Side-chain replacements in a nanobody against a bacterial thioesterase-like protein

The target was a bacterial fluoroacetyl-CoA-specific thioesterase-like domain-containing protein: MKTESLMPGLTRTQTYETGERMRATQLQSDVFSTPAMIGLMEGTCVRLTEPFLDENEQTVGIHVDVYHTAATKIGQSVTITAELLEVKGNKIRYAVTAKNDSGTQIGHGTHWRAVINTKKFSKE

The binder was a nanobody (VHH) that started as: EVQLVESGGRLVRTGGSLRLSCAASGFTVSDWVYGWFRQAPGKEREVVAAIFPISGSTWHADFVKGRFTISRDNAKNTVYLQMNSLKPEDTAVYYCAAARNGRYYIRPEGYFYWGQGTQVTVSS

Folding the sequences together gives this model.
């Protein structure tokens, strides 16, 4: 990984439309699920740091500490912001937020990802 | 409509202080990377300071460290540059800039929205 380029404050914001695969199935309603919000947060973190990884590297999630603080109806958009907070060895810590169409913050927290070498990871 | 409007630039004496303001409209100040840049006559535009969206952490160029401080007021949707111990070489047009993806926040090319600038002149 390009350590000098992985600076605190690197930021990515991305808007996602929510769909049926993101529904909270146990509620029997059209509510955007917590696991789906976490997935979008992880995806945004992946995209934020991907350009700074070497050819055979990617990141894997190792810790999620987030709150889902408001409901969103499926079909609305969700905007995720990810910010690089620190790099510790091969691990990257991110801050994440999520907002819905009305500008209400619906989630926030932190996420850790580890940089792995895909050749070594897949050789076994 | 997204707009950035700088204000507060004026003539000041060496050793003086000045506060620049950047009022943002059309987007929430805590959702974006903000940078202050300056351009002296005959020179290229250079980064002075940046503030990051989620953490509110800051970065300052070495040539202003200890003298200038970037900050933001989320309630007023405004970013500030407090300038102390001003020198004649600080004479420049100062620009506020914003980016949703702060991948290269120390470079002008990393910012998509720019104010029109405010003139700061420091007399000897």
């Amino acid at each position: 990984m390009k350590t000098e380029s992985l600076m605190p404050g690197l930021t990515r914001t991305q808007t996602y439309e929510t769909g049926e695969r993101m529904r909270a199935t146990q509620l029997q309603s059209d509510v955007f699920s917590t696991p789906a919000m976490i997935g979008l947060m992880e995806g945004t973190c992946v995209r934020l740091t991907e350009p700074f990884l070497d050819e055979n590297e990617q990141t894997v999630g190792i810790h999620v500490d987030v709150y889902h603080t408001a409901a969103t109806k499926i079909g609305q958009s969700v905007t995720i912001t990810a910010e690089l907070l620190e790099v510790k060895g091969n691990k990257i810590r991110y801050a994440v937020t999520a907002k819905n169409d009305s500008g209400t913050q619906i989630g926030h927290g932190t996420h850790w990802r580890a940089v792995i070498n895909t050749k070594k990871f897949s050789k076994e | 409509e997204v707009q950035l409007v700088e204000s507060g630039g004026r003539l000041v004496r060496t050793g003086g202080s000045l506060r620049l303001s950047c009022a943002a409209s059309g987007f929430t100040v805590s959702d974006w990377v903000y940078g202050w840049f300056r351009q002296a006559p005959g020179k290229e535009r250079e980064v002075v300071a940046a503030i990051f969206p989620i953490s509110g952490s800051t970065w300052h160029a070495d040539f202003v460290k200890g003298r200038f401080t970037i900050s933001r007021d989320n309630a007023k949707n405004t970013v500030y540059l407090q300038m102390n111990s001003l020198k004649p070489e600080d004479t420049a047009v100062y620009y506020c800039a914003a980016a949703r993806n702060g991948r290269y926040y120390i470079r002008p090319e990393g910012y998509f929205y720019w104010g029109q600038g405010t003139q700061v002149t420091v007399s000897s």

The site lay mostly on target β-strands, taking in Gly9 to Thr15 and residues from Thr79 to Lys99, with loop residues Met7, Pro8 and Phe52 alongside. The nanobody's CDR1 reached target Thr11 and Lys99, CDR2 covered the area around target Glu83, and CDR3 ran along target Thr11 to Thr13. Numbering is sequential along each chain and follows no antibody scheme.

All structures were predicted, and every outcome came from comparing computed interfaces, with nothing measured. Each variant was made from the best design so far, called the template.

Replacing binder arginine 103 with leucine was predicted to boost binding. In CDR3, the arginine had rested against target Pro51 and Phe52. Leucine kept only the phenylalanine contact, while the binder's own Phe52 gained one with target Glu83. A compact nonpolar side chain may suit that aromatic patch better than a long charged one. This variant became the template.

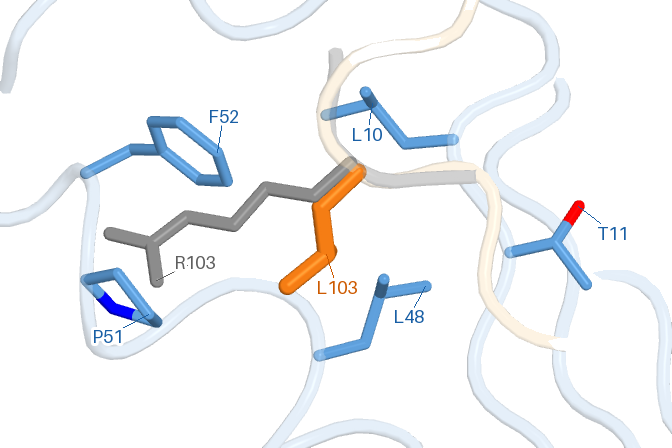
Arginine 103 to leucine near target Pro51 and Phe52, with the old side chain gray, the new one orange and target residues blue. Dashes in these pictures mark polar contacts in a single prediction; the text goes by what most predictions agree on, which may be fewer bonds.

Changing binder phenylalanine 52 to threonine was predicted to diminish binding greatly. The CDR2 ring had lain against target Pro8, Gly9 and Glu83, and without it the nanobody could not be placed reliably. Proline and glycine offer a surface that suits a broad ring, and threonine was probably too small to cover it.

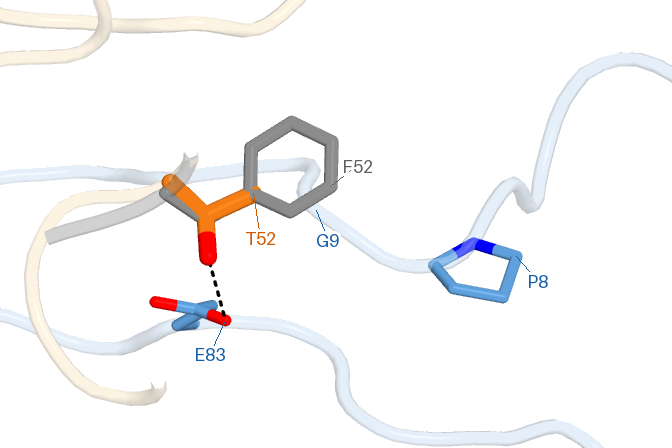
Phenylalanine 52 to threonine beside target Pro8, Gly9 and Glu83.

Binder asparagine 101 to glutamine, in CDR3, sharply diminished predicted binding. Asparagine had formed a hydrogen bond to the backbone of target Thr13. Glutamine carries the same amide one carbon farther out, but the modelled complex was too uncertain to show why it fared poorly in this template.

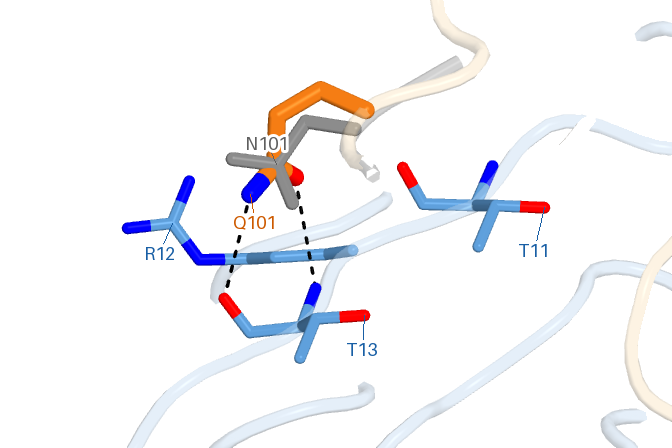
Asparagine 101 to glutamine beside target Thr11, Arg12 and Thr13.

With binder phenylalanine 52 changed to glycine, binding was predicted to diminish steeply. No dependable arrangement of the chains emerged. Glycine leaves no side chain to meet target Pro8, Gly9 and Glu83, which again suggested that the ring's packing mattered.

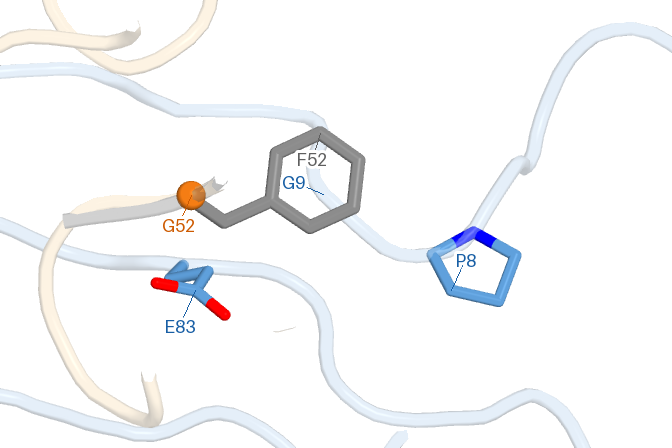
Phenylalanine 52 to glycine, overlaid on the template's pose, with target Pro8, Gly9 and Glu83.

A variant combining binder aspartate 31 to asparagine with isoleucine 54 to threonine was predicted to diminish binding greatly. Asp31 in CDR1 had formed a salt bridge with target Lys99. Ile54 in CDR2 had nestled among target Thr81, Glu83, Ala95, Val96 and Thr97, its backbone hydrogen-bonded to Glu83. The variant had no trustworthy placement, and the lost charge, the reduced nonpolar bulk or both could have been responsible.

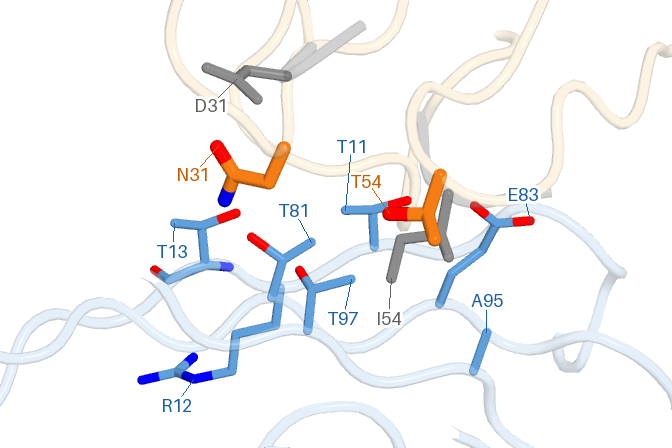
Isoleucine 54 to threonine and aspartate 31 to asparagine, overlaid on the template's pose, near target Thr13, Thr81, Glu83 and Thr97.

Exchanging binder isoleucine 106 for arginine diminished predicted binding by a wide margin. This CDR3 isoleucine had only grazed target Met7, yet the variant's position on the target became uncertain. So slight a contact did not explain the loss.

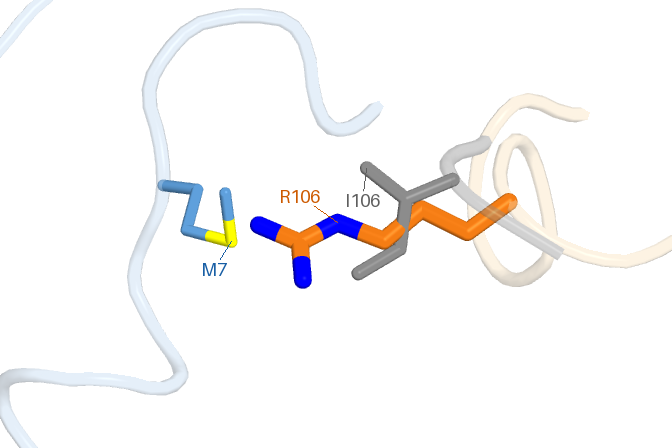
Isoleucine 106 to arginine beside target Met7.

Together, binder phenylalanine 52 to lysine and isoleucine 54 to phenylalanine were predicted to diminish binding severely. No credible complex resulted. Lysine removed the ring that had covered target Pro8 and Gly9, and phenylalanine may have been too bulky for the space by target Thr81 and Thr97, but their effects could not be separated.

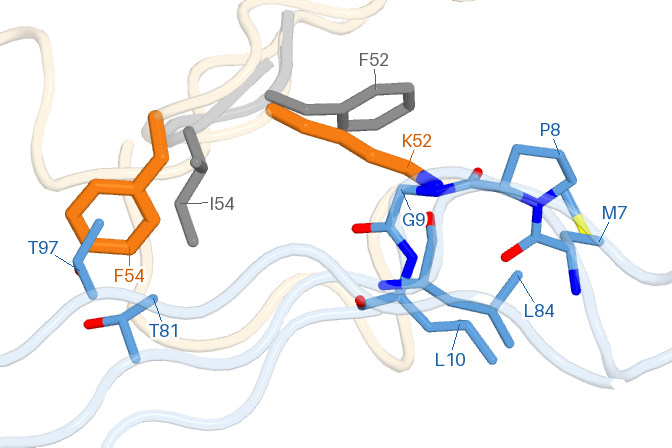
Isoleucine 54 to phenylalanine and phenylalanine 52 to lysine, overlaid on the template's pose, near target Pro8, Gly9, Thr81 and Thr97.

Binder isoleucine 54 to leucine was also predicted to diminish binding greatly. The fit against the strands bearing target Thr81 and Thr97 could no longer be modelled with confidence. Leucine matches isoleucine in size and nonpolar character but branches one carbon farther from the backbone, so this spot appeared to demand a particular shape.

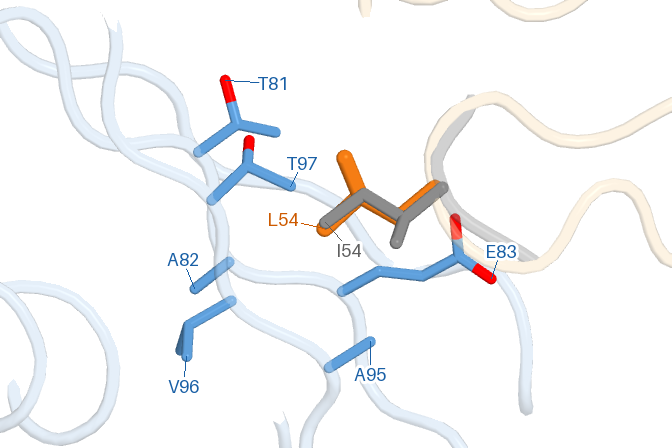
Isoleucine 54 to leucine among target Thr81 to Glu83 and Ala95 to Thr97.

Changing binder phenylalanine 112 to aspartate was predicted to boost binding. Neither residue at this CDR3 position touched the target consistently, so contacts did not explain the gain, although an effect on the loop's conformation was possible. Asp112 joined Leu103 in the template.

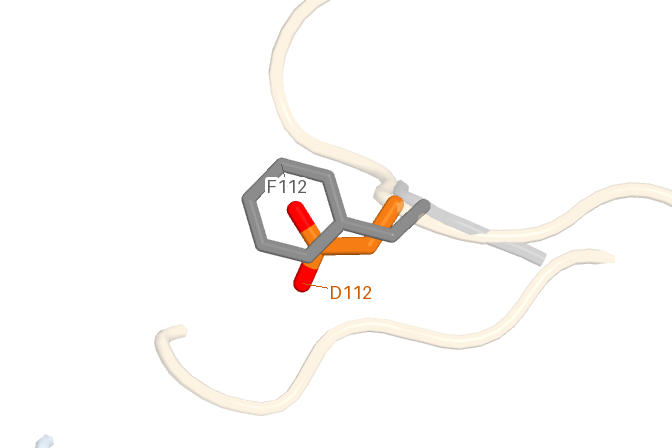
Phenylalanine 112 to aspartate, with no target residue close enough to draw.

When binder proline 53 became histidine, predicted binding diminished sharply. The CDR2 proline had sat against target Thr11, and the variant could not be positioned reliably. Histidine is larger and lacks proline's restraint on the backbone, so it may have disturbed the neighbouring binder residues Phe52 and Ile54.

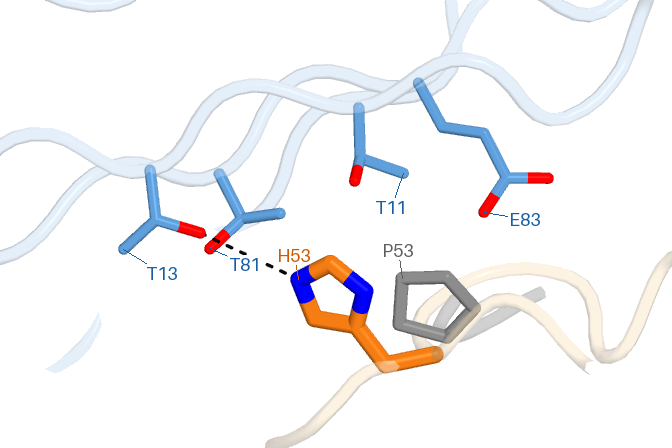
Proline 53 to histidine near target Thr11, Thr13, Thr81 and Glu83.

Binder serine 55 to arginine, also in CDR2, was predicted to diminish binding greatly. Serine had hydrogen-bonded to target Glu83 through both backbone and side chain. Arginine can pair with glutamate in principle, but no convincing complex formed, suggesting that a short hydroxyl group fitted where a long positive side chain could not.

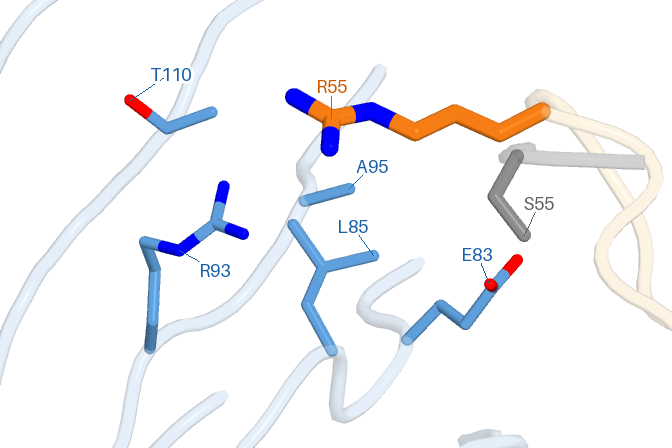
Serine 55 to arginine, overlaid on the template's pose, near target Glu83, Leu85 and Arg93.

Pairing binder asparagine 101 to glutamine with isoleucine 106 to arginine was predicted to boost binding. Gln101 kept the hydrogen bond to the target Thr13 backbone and leaned on Thr13 instead of Arg12. Arg106 settled against target Met7, which isoleucine had only brushed. Each replacement had done very poorly alone, but before the template carried Asp112, so the reversal could have reflected cooperation between the two, the changed background or both. Both were carried forward.

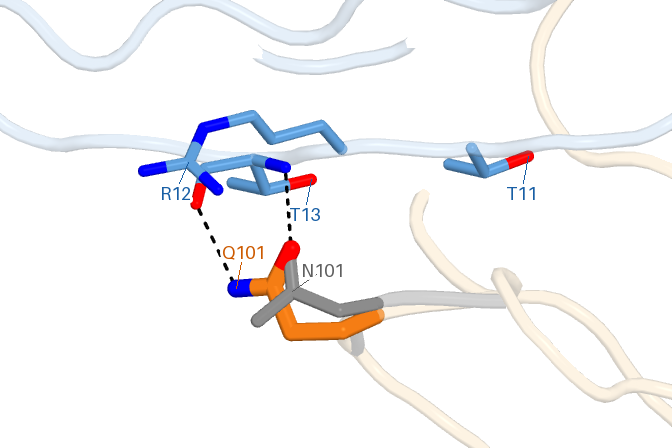
Asparagine 101 to glutamine alongside target Thr11, Arg12 and Thr13.

Binder aspartate 31 to glutamate with tyrosine 105 to tryptophan was predicted to diminish binding. Glu31 kept the salt bridge to target Lys99 and added packing there. In CDR3, Trp105 still met target Met7 and Leu10 but lost tyrosine's contact with Gly9 and its hydrogen bond to the Pro8 backbone. Binder Tyr104 gained contact with target Phe52, while binder Phe52 parted from target Pro8 and binder Arg100 lost a hydrogen bond to target Thr15. The missing tyrosine hydroxyl was a plausible cause, though neither replacement was tested alone.

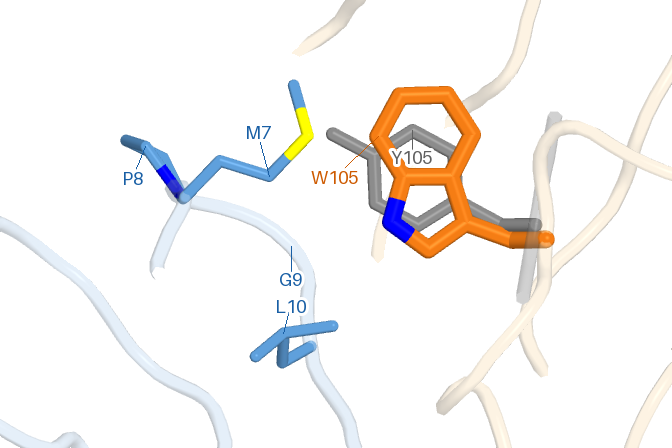
Tyrosine 105 to tryptophan beside target Met7, Pro8, Gly9 and Leu10.

Replacing binder tryptophan 32 with tyrosine left predicted binding about the same. Neither ring at this CDR1 position made lasting contact with the target, and the template kept its tryptophan.

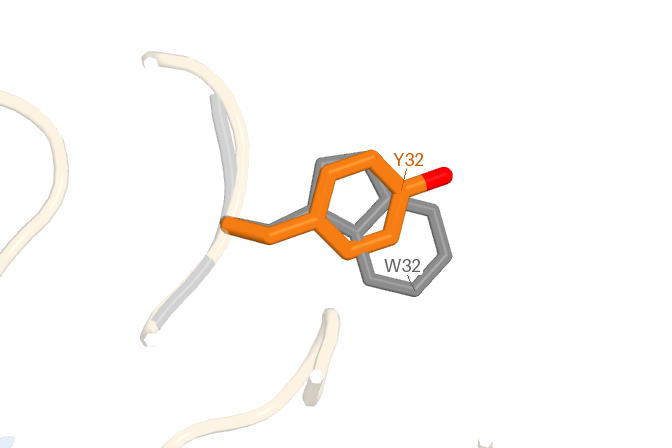
Tryptophan 32 to tyrosine, with no target residue near enough to show.

Binder aspartate 31 to leucine was predicted to diminish binding. Leucine still touched target Lys99 but could not form the salt bridge, and binder Arg100 lost its packing against target Thr13 and its hydrogen bond to Thr15. Nonpolar contact seemed a poor substitute for the charge pair.

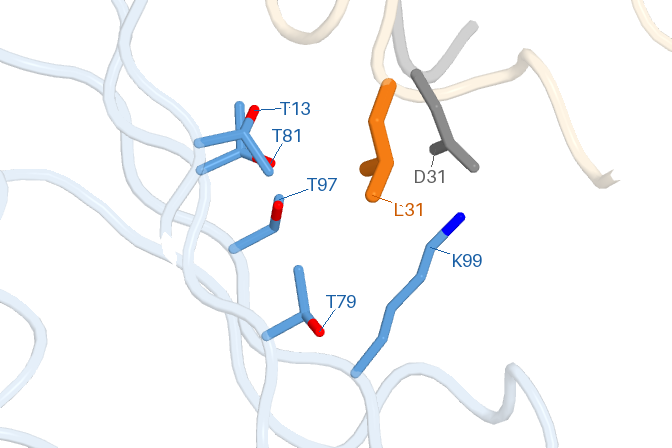
Aspartate 31 to leucine near target Thr13, Thr79, Thr81, Thr97 and Lys99.

The best design overall carried Gln101, Leu103, Arg106 and Asp112, all in CDR3. Its interface was modelled with confidence, and it was predicted to bind far better than the start: EVQLVESGGRLVRTGGSLRLSCAASGFTVSDWVYGWFRQAPGKEREVVAAIFPISGSTWHADFVKGRFTISRDNAKNTVYLQMNSLKPEDTAVYYCAAARQGLYYRRPEGYDYWGQGTQVTVSS

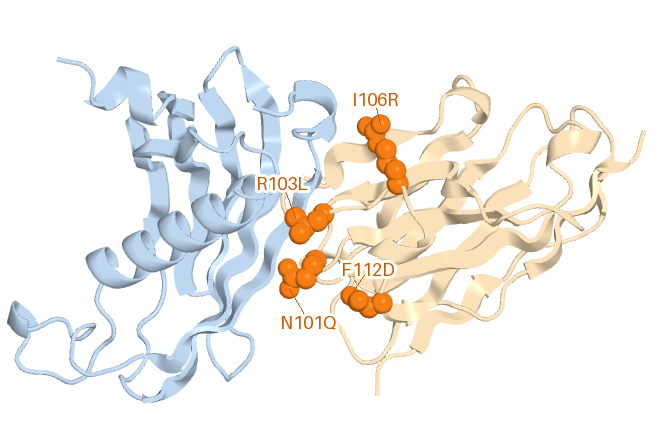
The final complex, with the target pale blue, the binder pale orange and the side chains that differ from the start as orange spheres.

Against this target, the predictions favored a closely fitted CDR2: an aromatic ring at binder position 52 over target Pro8 and Gly9, proline at 53 against target Thr11, isoleucine at 54 on the strand surface, and a small hydrogen-bonding residue at 55 for target Glu83. They also favored a negative charge at binder position 31, opposite target Lys99.

In CDR3, the preferred design followed target Thr11 to Thr15 with Arg100, an amide at 101 and the backbone of Gly102. It set leucine at 103 against target Phe52 and tyrosine at 105 against the target Pro8 backbone. Aspartate was favored at 112 despite making no steady contact, and Gln101 and Arg106 were favored as a pair in its presence. The predictions argued against reshaping binder positions 52 to 55, giving up the salt bridge at 31, or assuming that a replacement would behave alike in every template.